# Shaping a nanobody against a DUF302 protein

Our target is a DUF302 domain-containing protein from Actinomycetes, possibly just one domain of it. The site combines an exposed strand edge, a neighbouring helix and the short tail that follows that helix.

Target sequence: MNLRTRHLQVFGVIDHAAAARTAGLTMLFETVIVFGNPAVGTALMLADPRIGYDLPMRMLVRALPTGGSEIVYRDPMTLASEYDLADVVPVLEKLSSLLLDIADGIR

Starting nanobody: QVKLEESGGGSVQAGGSLRLSCAASGHISSSYIMGWFRQVPGKEREGVARIRTRTGYTWYADSVRDRFTISQDNAKNTVYLQMNSLKLEDTAIYYCTLYYIYGGYIILRHRVWGQGTQVTVSS

Predicted starting complex, target first:
Amino acid sequence: MNLRTRHLQVFGVIDHAAAARTAGLTMLFETVIVFGNPAVGTALMLADPRIGYDLPMRMLVRALPTGGSEIVYRDPMTLASEYDLADVVPVLEKLSSLLLDIADGIR
Amino acid sequence: QVKLEESGGGSVQAGGSLRLSCAASGHISSSYIMGWFRQVPGKEREGVARIRTRTGYTWYADSVRDRFTISQDNAKNTVYLQMNSLKLEDTAIYYCTLYYIYGGYIILRHRVWGQGTQVTVSS
């Protein structure tokens, strides 16, 4: 993952398959990466402080039953319908583009 | 589900212009992102330009900003890449891409690629 070259901070990694094993259960690999850029996050929270509930951004990486893996993440533009972000829509579009770049780099 | 067909590639002298087209056919949602990547043999693909079709918002790589323009014709489900002031370093295979947005989420493995079109810039 190319997070350092994009000035991104990893805040956490949630390994669901490992957590399942501590409960005596088995599931395919499924991991959530929690990351962000404080400058971007701050810009959004200054526009609507409640968005801090949905930040920082997250990406899901999981194994497929058919083999291989997939990356899933929420399109940041969806947040514009839930928060008062009219003045920072360009920030959401830039964030959307950044997430695409990161996802394409993981491969 | 969707198919992408690129056209418009070719050879041009430095300083010249080319216009690439990418037509999408098949089932297309009302919300998606289309764009262009390019690849020089032996190097990683790099993003060139993207457009969010619902809003018209565009993104450009720094190396092409102010020289390339992405645009769309929604009636034809087609995006265009106008490439002006072409440089030797713009020589690459250009791939059209489409990212579906499903219920507010992007699932990367569902991204669609075109077959690629060669752009060659000579001095």

We number sequentially along each chain, without an antibody scheme. All the structures and outcomes here are computed predictions, untested in the laboratory.

At the start, the binder's CDR3 lies along the strand edge, making backbone hydrogen bonds with target Ile71, Tyr73 and Asp75. CDR2 faces the helix, from target Glu93 to Asp101. Each round mutates the best design so far and is compared with it.

## The CDR2 face and the CDR3 strand

We begin with Arg50Ile and Ile106Val. Binder Arg50 hydrogen-bonds to target Ser97, rests on Leu100 and forms a salt bridge with Asp101, while binder Ile106 lies against target Tyr73. Predicted affinity holds level, so we keep the starting design. Ile50 retains only the Leu100 contact, and Val106 stays on Tyr73. Binder Phe37 and Trp59 now reach the target's own Ile106, in its tail, perhaps offsetting the lost polar bonds.

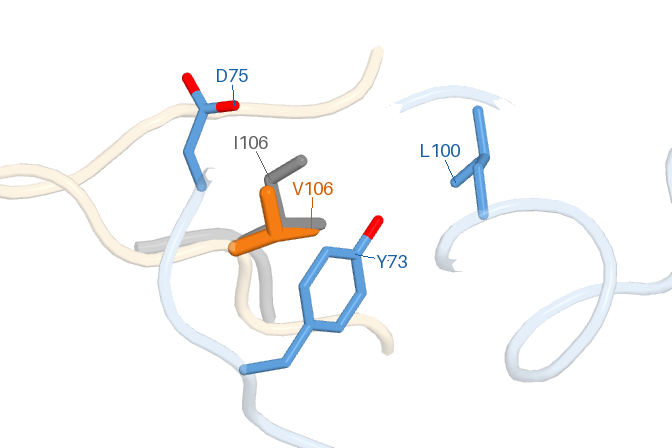
Ile106Val, with the old side chain in gray, the new one in orange, and target Tyr73, Asp75 and Leu100 in blue. The close-ups each come from a single predicted structure, whose polar contacts are dashed; the description keeps to bonds found in a majority of the models.

Round two pairs Thr55Asn with Ile106Tyr, replacing a threonine that hydrogen-bonds to target Glu93 and the isoleucine on Tyr73. This design ranks lower. Tyr106 adds contact with target Asp75 and Leu100, but Asn55 only grazes Met77 and Glu93. The cost could be the missing hydrogen bond or a poorly placed tyrosine hydroxyl.

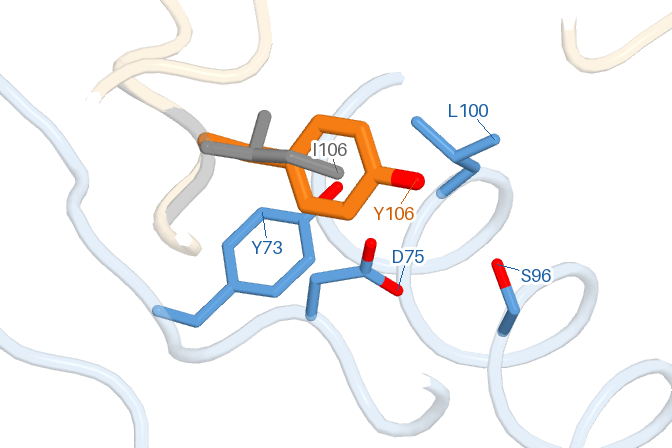
Ile106Tyr beside target Tyr73, Asp75, Ser96 and Leu100.

Next come Arg50His and Tyr105Gly. The arginine engages the target helix, and the tyrosine lies across target Val72, Tyr73 and Arg74. Predicted affinity falls sharply, and the binder cannot be placed reliably, leaving us no contacts to read. Glycine may strip away packing and loosen the strand, although the histidine could contribute too.

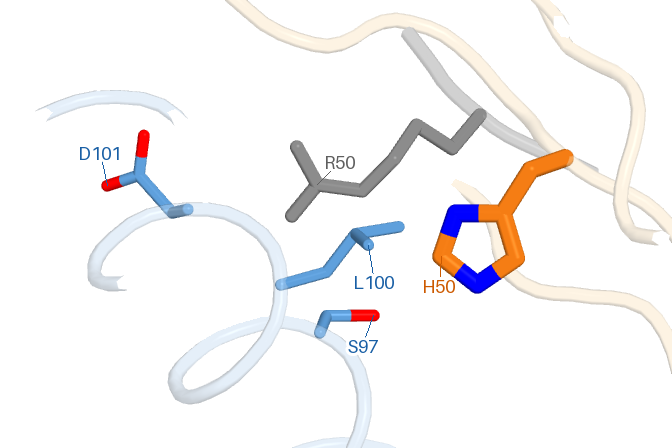
Arg50His with target Ser97, Leu100 and Asp101.

Round four makes one mutation, Leu108Met. The leucine pairs its backbone with target Ile71 and sets its side chain among Ile71, Ala103 and Asp104. Predicted affinity rises, and this becomes the best design so far. Methionine keeps those contacts and also reaches target Tyr73 and Leu100. Its longer, flexible chain probably fits the groove between strand and helix more closely.

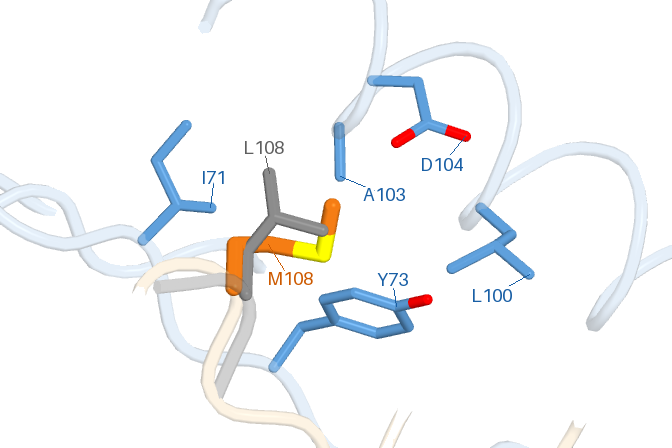
Leu108Met among target Ile71, Tyr73, Leu100, Ala103 and Asp104.

Now consider Thr55Ser with Ile106Phe, again changing the binder's partners for target Glu93 and Tyr73. The ranking hardly moves, and neither is kept. Phe106 extends to target Asp75 and Leu100, while Ser55 loses the hydrogen bond to Glu93. A gain and a loss may be cancelling.

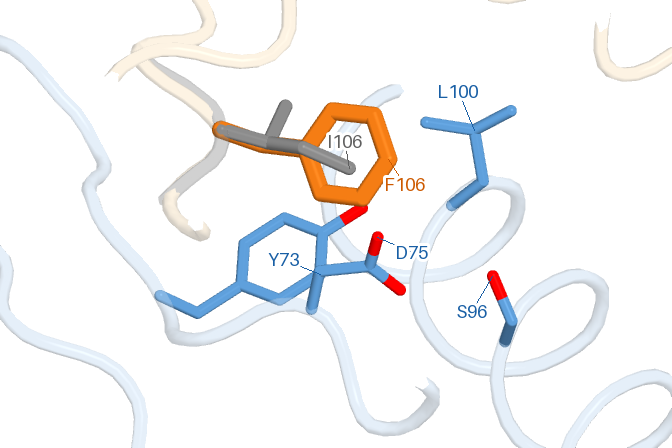
Ile106Phe near target Tyr73, Asp75, Ser96 and Leu100.

## Along the target strand, from Glu70 to Asp75

Round six combines Thr55Ser, Tyr102Glu and Ile107Tyr. The threonine bonds to target Glu93, binder Tyr102 has no lasting contact, and the isoleucine sits on target Val72. The design ranks higher, and we carry all three forward. Tyr107 stays on Val72, while Ser55 and Glu102 have no steady partner. Elsewhere, binder Arg45 gains a backbone bond to target Arg107. These contacts don't reveal which mutation helps.

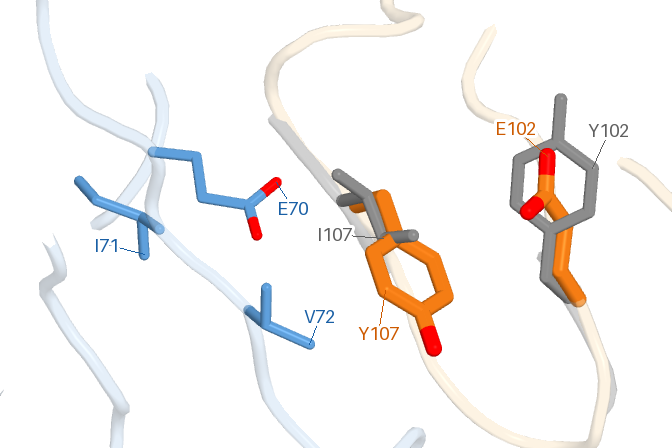
Ile107Tyr and Tyr102Glu, with target Glu70, Ile71 and Val72.

Then we have Tyr100Pro and Arg109Ser. Binder Tyr100 makes no regular contact, while Arg109 forms a salt bridge with target Glu70 but lies near the positive Arg62. Predicted affinity rises, so both join the best design so far. Ser109 hydrogen-bonds to Glu70 through backbone and side chain, and the backbone of binder Met108 bonds there too. Serine may relieve repulsion, or proline may stiffen the loop in a useful shape.

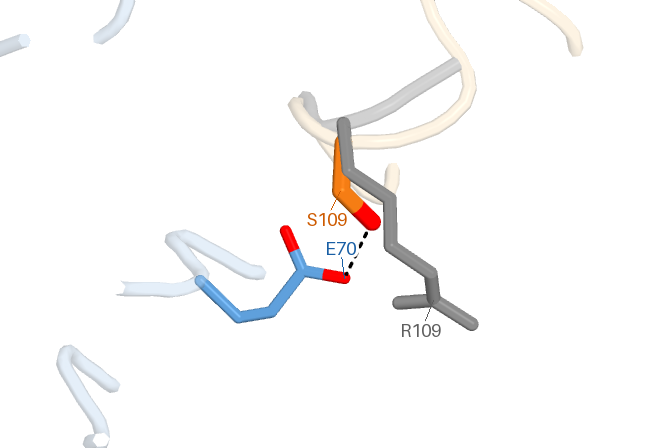
Arg109Ser next to target Glu70.

Round eight is Tyr107Ala, removing a ring that touches target Glu70 and Val72. Predicted affinity is about unchanged, and the tyrosine stays. Alanine still reaches Val72, which suggests that bulk matters little at this position.

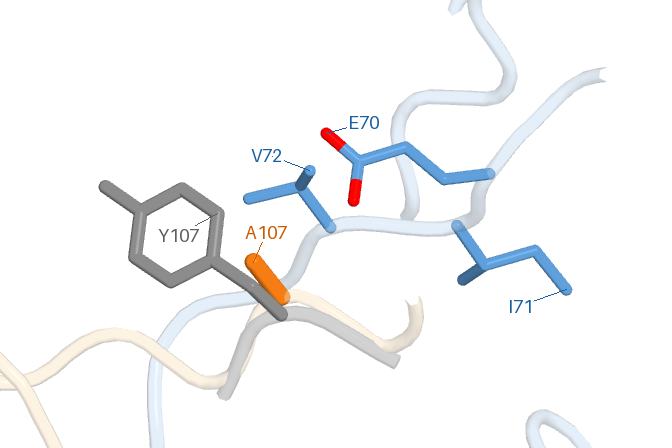
Tyr107Ala opposite target Glu70, Ile71 and Val72.

What about Ile101Asp, where the isoleucine leans on target Asp75? It ranks lower. The new carboxylate sits close to that of Asp75, and binder Tyr105 loses contact with target Tyr73. Trading nonpolar packing for charge repulsion is the likely cause.

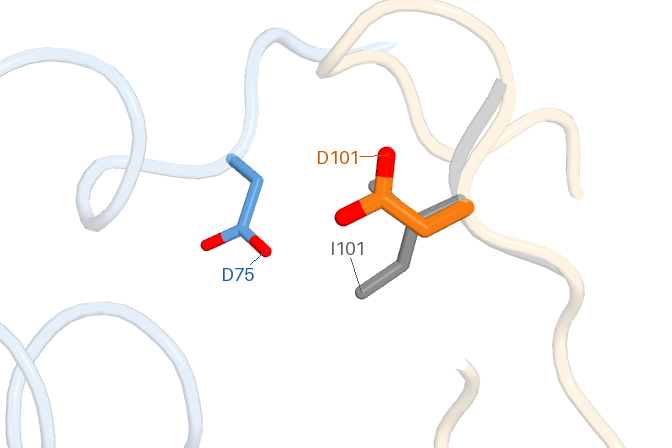
Ile101Asp beside target Asp75.

Round ten brings Ile101Thr, Ile106Gly and Tyr107Phe. The two isoleucines touch target Asp75 and Tyr73 respectively, and the tyrosine covers Glu70 and Val72. Predicted affinity falls a long way. Thr101 scarcely reaches Asp75, Phe107 keeps only Val72, and Gly106 holds its backbone bond with no side chain to lay on Tyr73. Binder Tyr105 loses packing as well. Backbone pairing apparently needs side-chain support, though we cannot divide the blame.

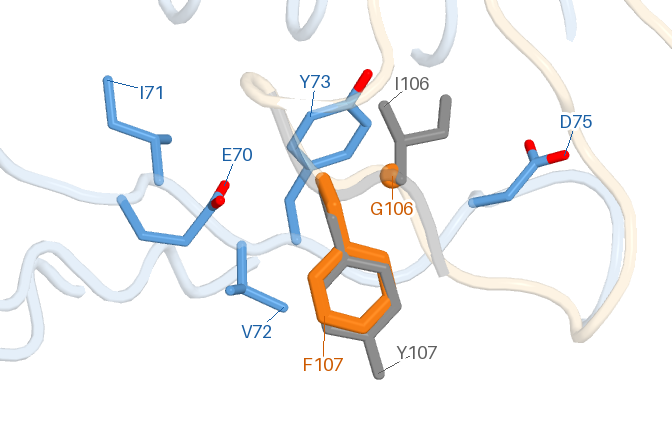
Ile106Gly and Tyr107Phe along target Glu70 to Tyr73, with Asp75.

## The helix, the strand and the groove between them

Back in CDR2, Tyr57Phe takes the hydroxyl off a ring resting on target Glu93 and Lys94. The design ranks about the same and is set aside. Phenylalanine keeps both contacts, so the hydroxyl seems dispensable.

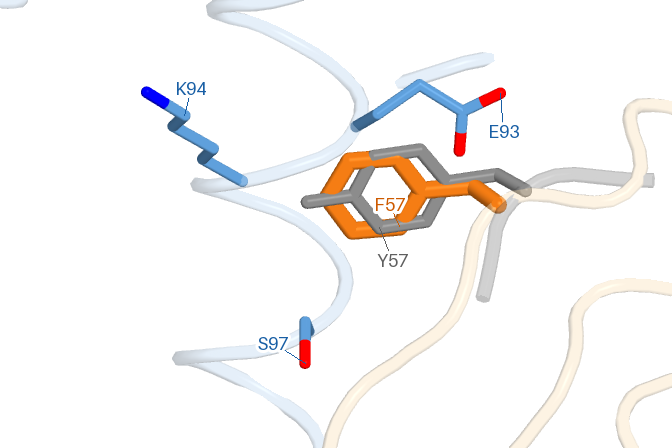
Tyr57Phe against target Glu93, Lys94 and Ser97.

In round twelve, Ile106Asp and Tyr107Val replace the side chains lying on target Tyr73 and on Glu70 and Val72. The result ranks far lower. Asp106 still touches Tyr73 and even adds a hydrogen bond, and Val107 keeps Val72, but binder Met108 loses target Glu70 and Leu100. Since alanine is tolerated at 107, the likelier problem is burying aspartate's charge against a largely nonpolar surface.

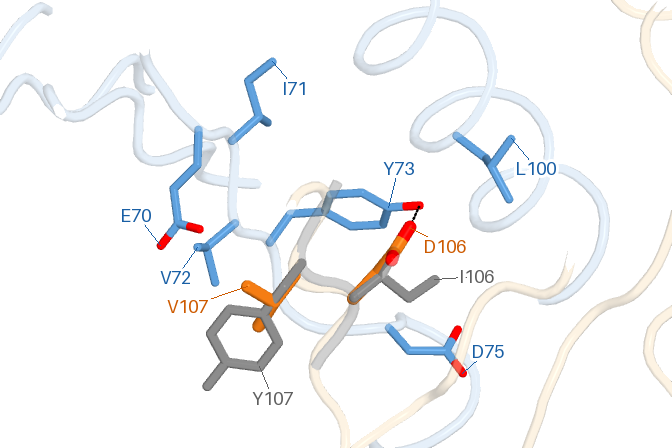
Ile106Asp and Tyr107Val near target Glu70, Val72, Tyr73, Asp75 and Leu100.

Ile106Met, Tyr107Arg and Ser109Arg change those same two side chains, plus the serine bonded to target Glu70. Predicted affinity stays level, and none is adopted. Met106 preserves the packing on Tyr73. Both arginines form salt bridges with Glu70, but binder Arg107 approaches target Arg62 and the earlier hydrogen bonds to Glu70 disappear, plausibly an even trade.

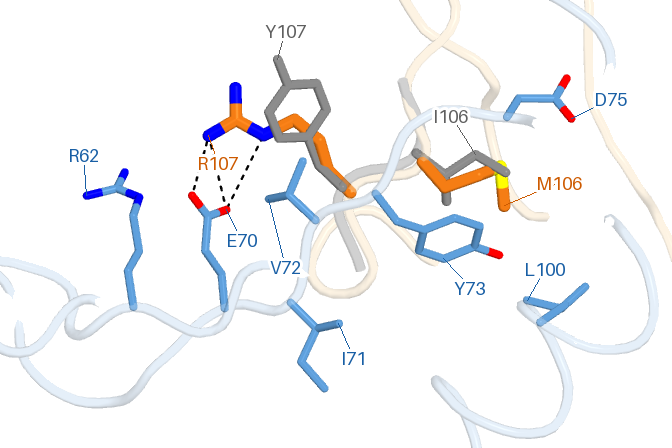
Ile106Met and Tyr107Arg with target Arg62, Glu70, Val72 and Tyr73.

Round fourteen couples Arg50Val with Met108Trp. The arginine holds target Ser97, Leu100 and Asp101, and the methionine nestles among Ile71, Leu100, Ala103 and Asp104. We see a steep fall in predicted affinity. Val50 merely brushes the helix. Trp108 hydrogen-bonds to Asp104 and reaches target Arg107, but leaves Leu100. The rigid ring may be too large for the groove, though the losses at position 50 could also matter.

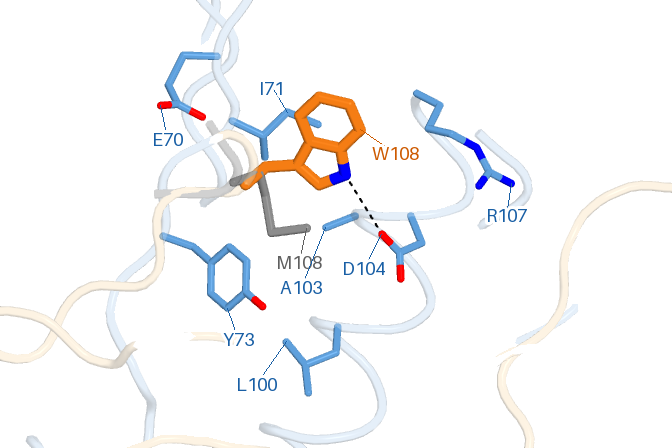
Met108Trp amid target Ile71, Leu100, Ala103, Asp104 and Arg107.

Next are Thr53Asn and Ser109Arg. The threonine has no stable target partner, and the serine bonds to target Glu70. The ranking is essentially unchanged, so the best design so far stands. Asn53 remains unengaged, while Arg109 restores the Glu70 salt bridge and touches target Leu64. Either residue seems able to serve Glu70, which hints that proline contributes to the gain in round seven.

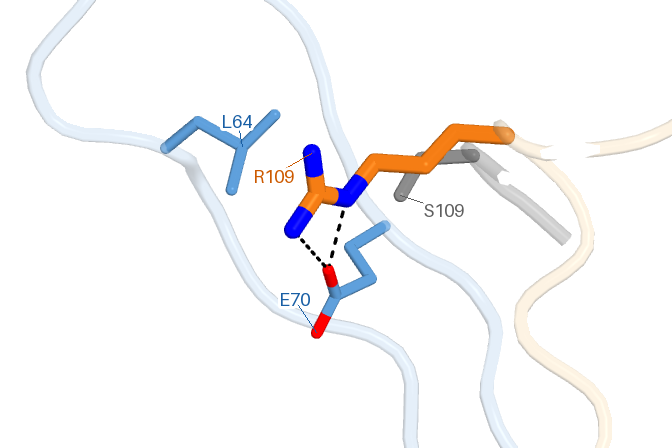
Ser109Arg beside target Leu64 and Glu70.

## Across the site, from helix and tail to strand

Round sixteen introduces Arg50Leu and Ile106Phe. The arginine again contacts target Ser97, Leu100 and Asp101, and the isoleucine lies on Tyr73. The design ranks higher, and both mutations are carried forward. Phe106 covers target Tyr73 and Asp75. Leu50 joins binder Phe37 and Trp59 around target Ile106, whose backbone now bonds to binder Gly47. This nonpolar cradle for the tail may outweigh the lost salt bridge, but neither mutation is tested alone.

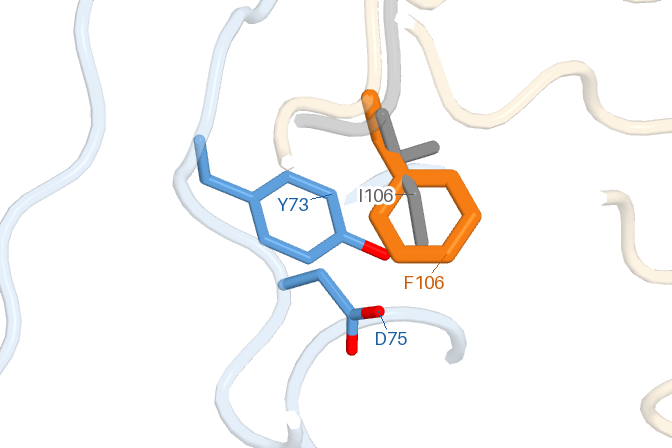
Ile106Phe against target Tyr73 and Asp75.

Leu50Glu then replaces the leucine touching target Ile106. Predicted affinity falls. Glu50 finds a hydrogen bond to target Ser97, but binder Phe37, Gly47 and Trp59 all let go of the tail. A charge here probably spoils the cradle, supporting our reading of the previous round.

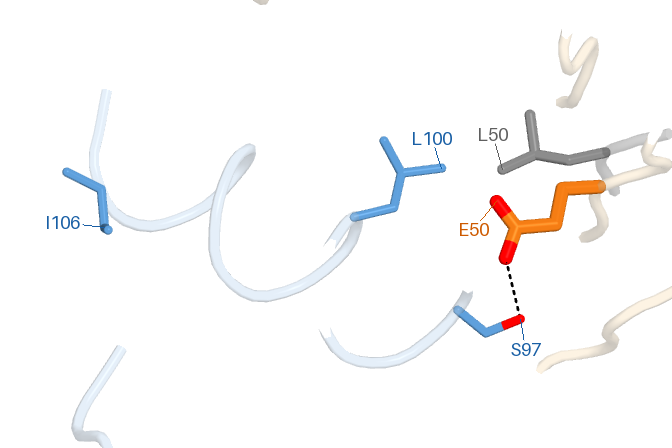
Leu50Glu with target Ser97, Leu100 and Ile106.

Round eighteen combines Tyr57Phe, Ile101Asp and Ser109Lys, whose old side chains meet target Glu93, Asp75 and Glu70 respectively. It ranks much lower, with no dependable bound arrangement to inspect. Repulsion between binder Asp101 and target Asp75 is a reasonable suspect, but that mutation alone costs less in round nine, so the combination or the changed background may matter.

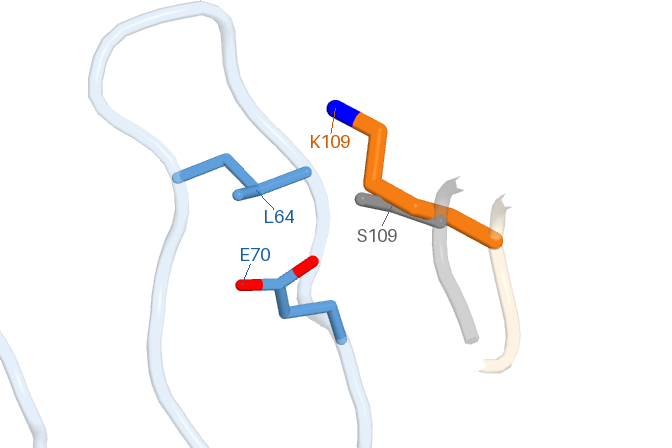
Ser109Lys near target Leu64 and Glu70.

## The whole interface

The best design overall comes from round sixteen. It carries Arg50Leu, Thr55Ser, Tyr100Pro, Tyr102Glu, Ile106Phe, Ile107Tyr, Leu108Met and Arg109Ser. It ranks far higher than the start, and its interface is predicted with confidence.

Final sequence: QVKLEESGGGSVQAGGSLRLSCAASGHISSSYIMGWFRQVPGKEREGVALIRTRSGYTWYADSVRDRFTISQDNAKNTVYLQMNSLKLEDTAIYYCTLYPIEGGYFYMSHRVWGQGTQVTVSS

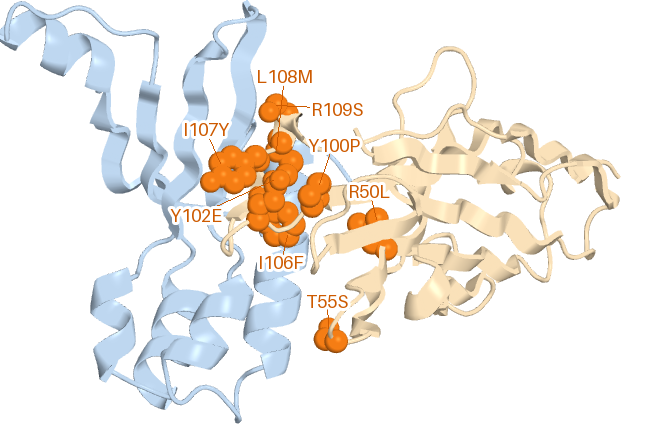
The final complex, with the target in pale blue, the binder in pale orange, and side chains that differ from the start as orange spheres.

So what does this target want? The predictions favor a CDR3 whose backbone at positions 104, 106 and 108 pairs with target Asp75, Tyr73 and Ile71, backed by nonpolar side chains. That means flexible methionine at binder 108, a hydrophobic residue such as phenylalanine or isoleucine at 106, and isoleucine at 101. Binder Tyr105 looks worth keeping too.

Beyond the strand, they favor leucine at binder 50, enclosing target Ile106 together with binder Phe37 and Trp59. Binder Arg52, Tyr99 and Arg111 supply polar partners for target Asp75 and Asp104, although no round tests them. There is more freedom at binder 107, which accepts small or large side chains, at 109, where serine or arginine can meet target Glu70, and at 57, which takes tyrosine or phenylalanine.

The predictions argue against acidic residues at binder 50, 101 and probably 106. With less certainty, because these mutations come in combinations, they also disfavor glycine at 105 or 106 and a ring as bulky as tryptophan at 108.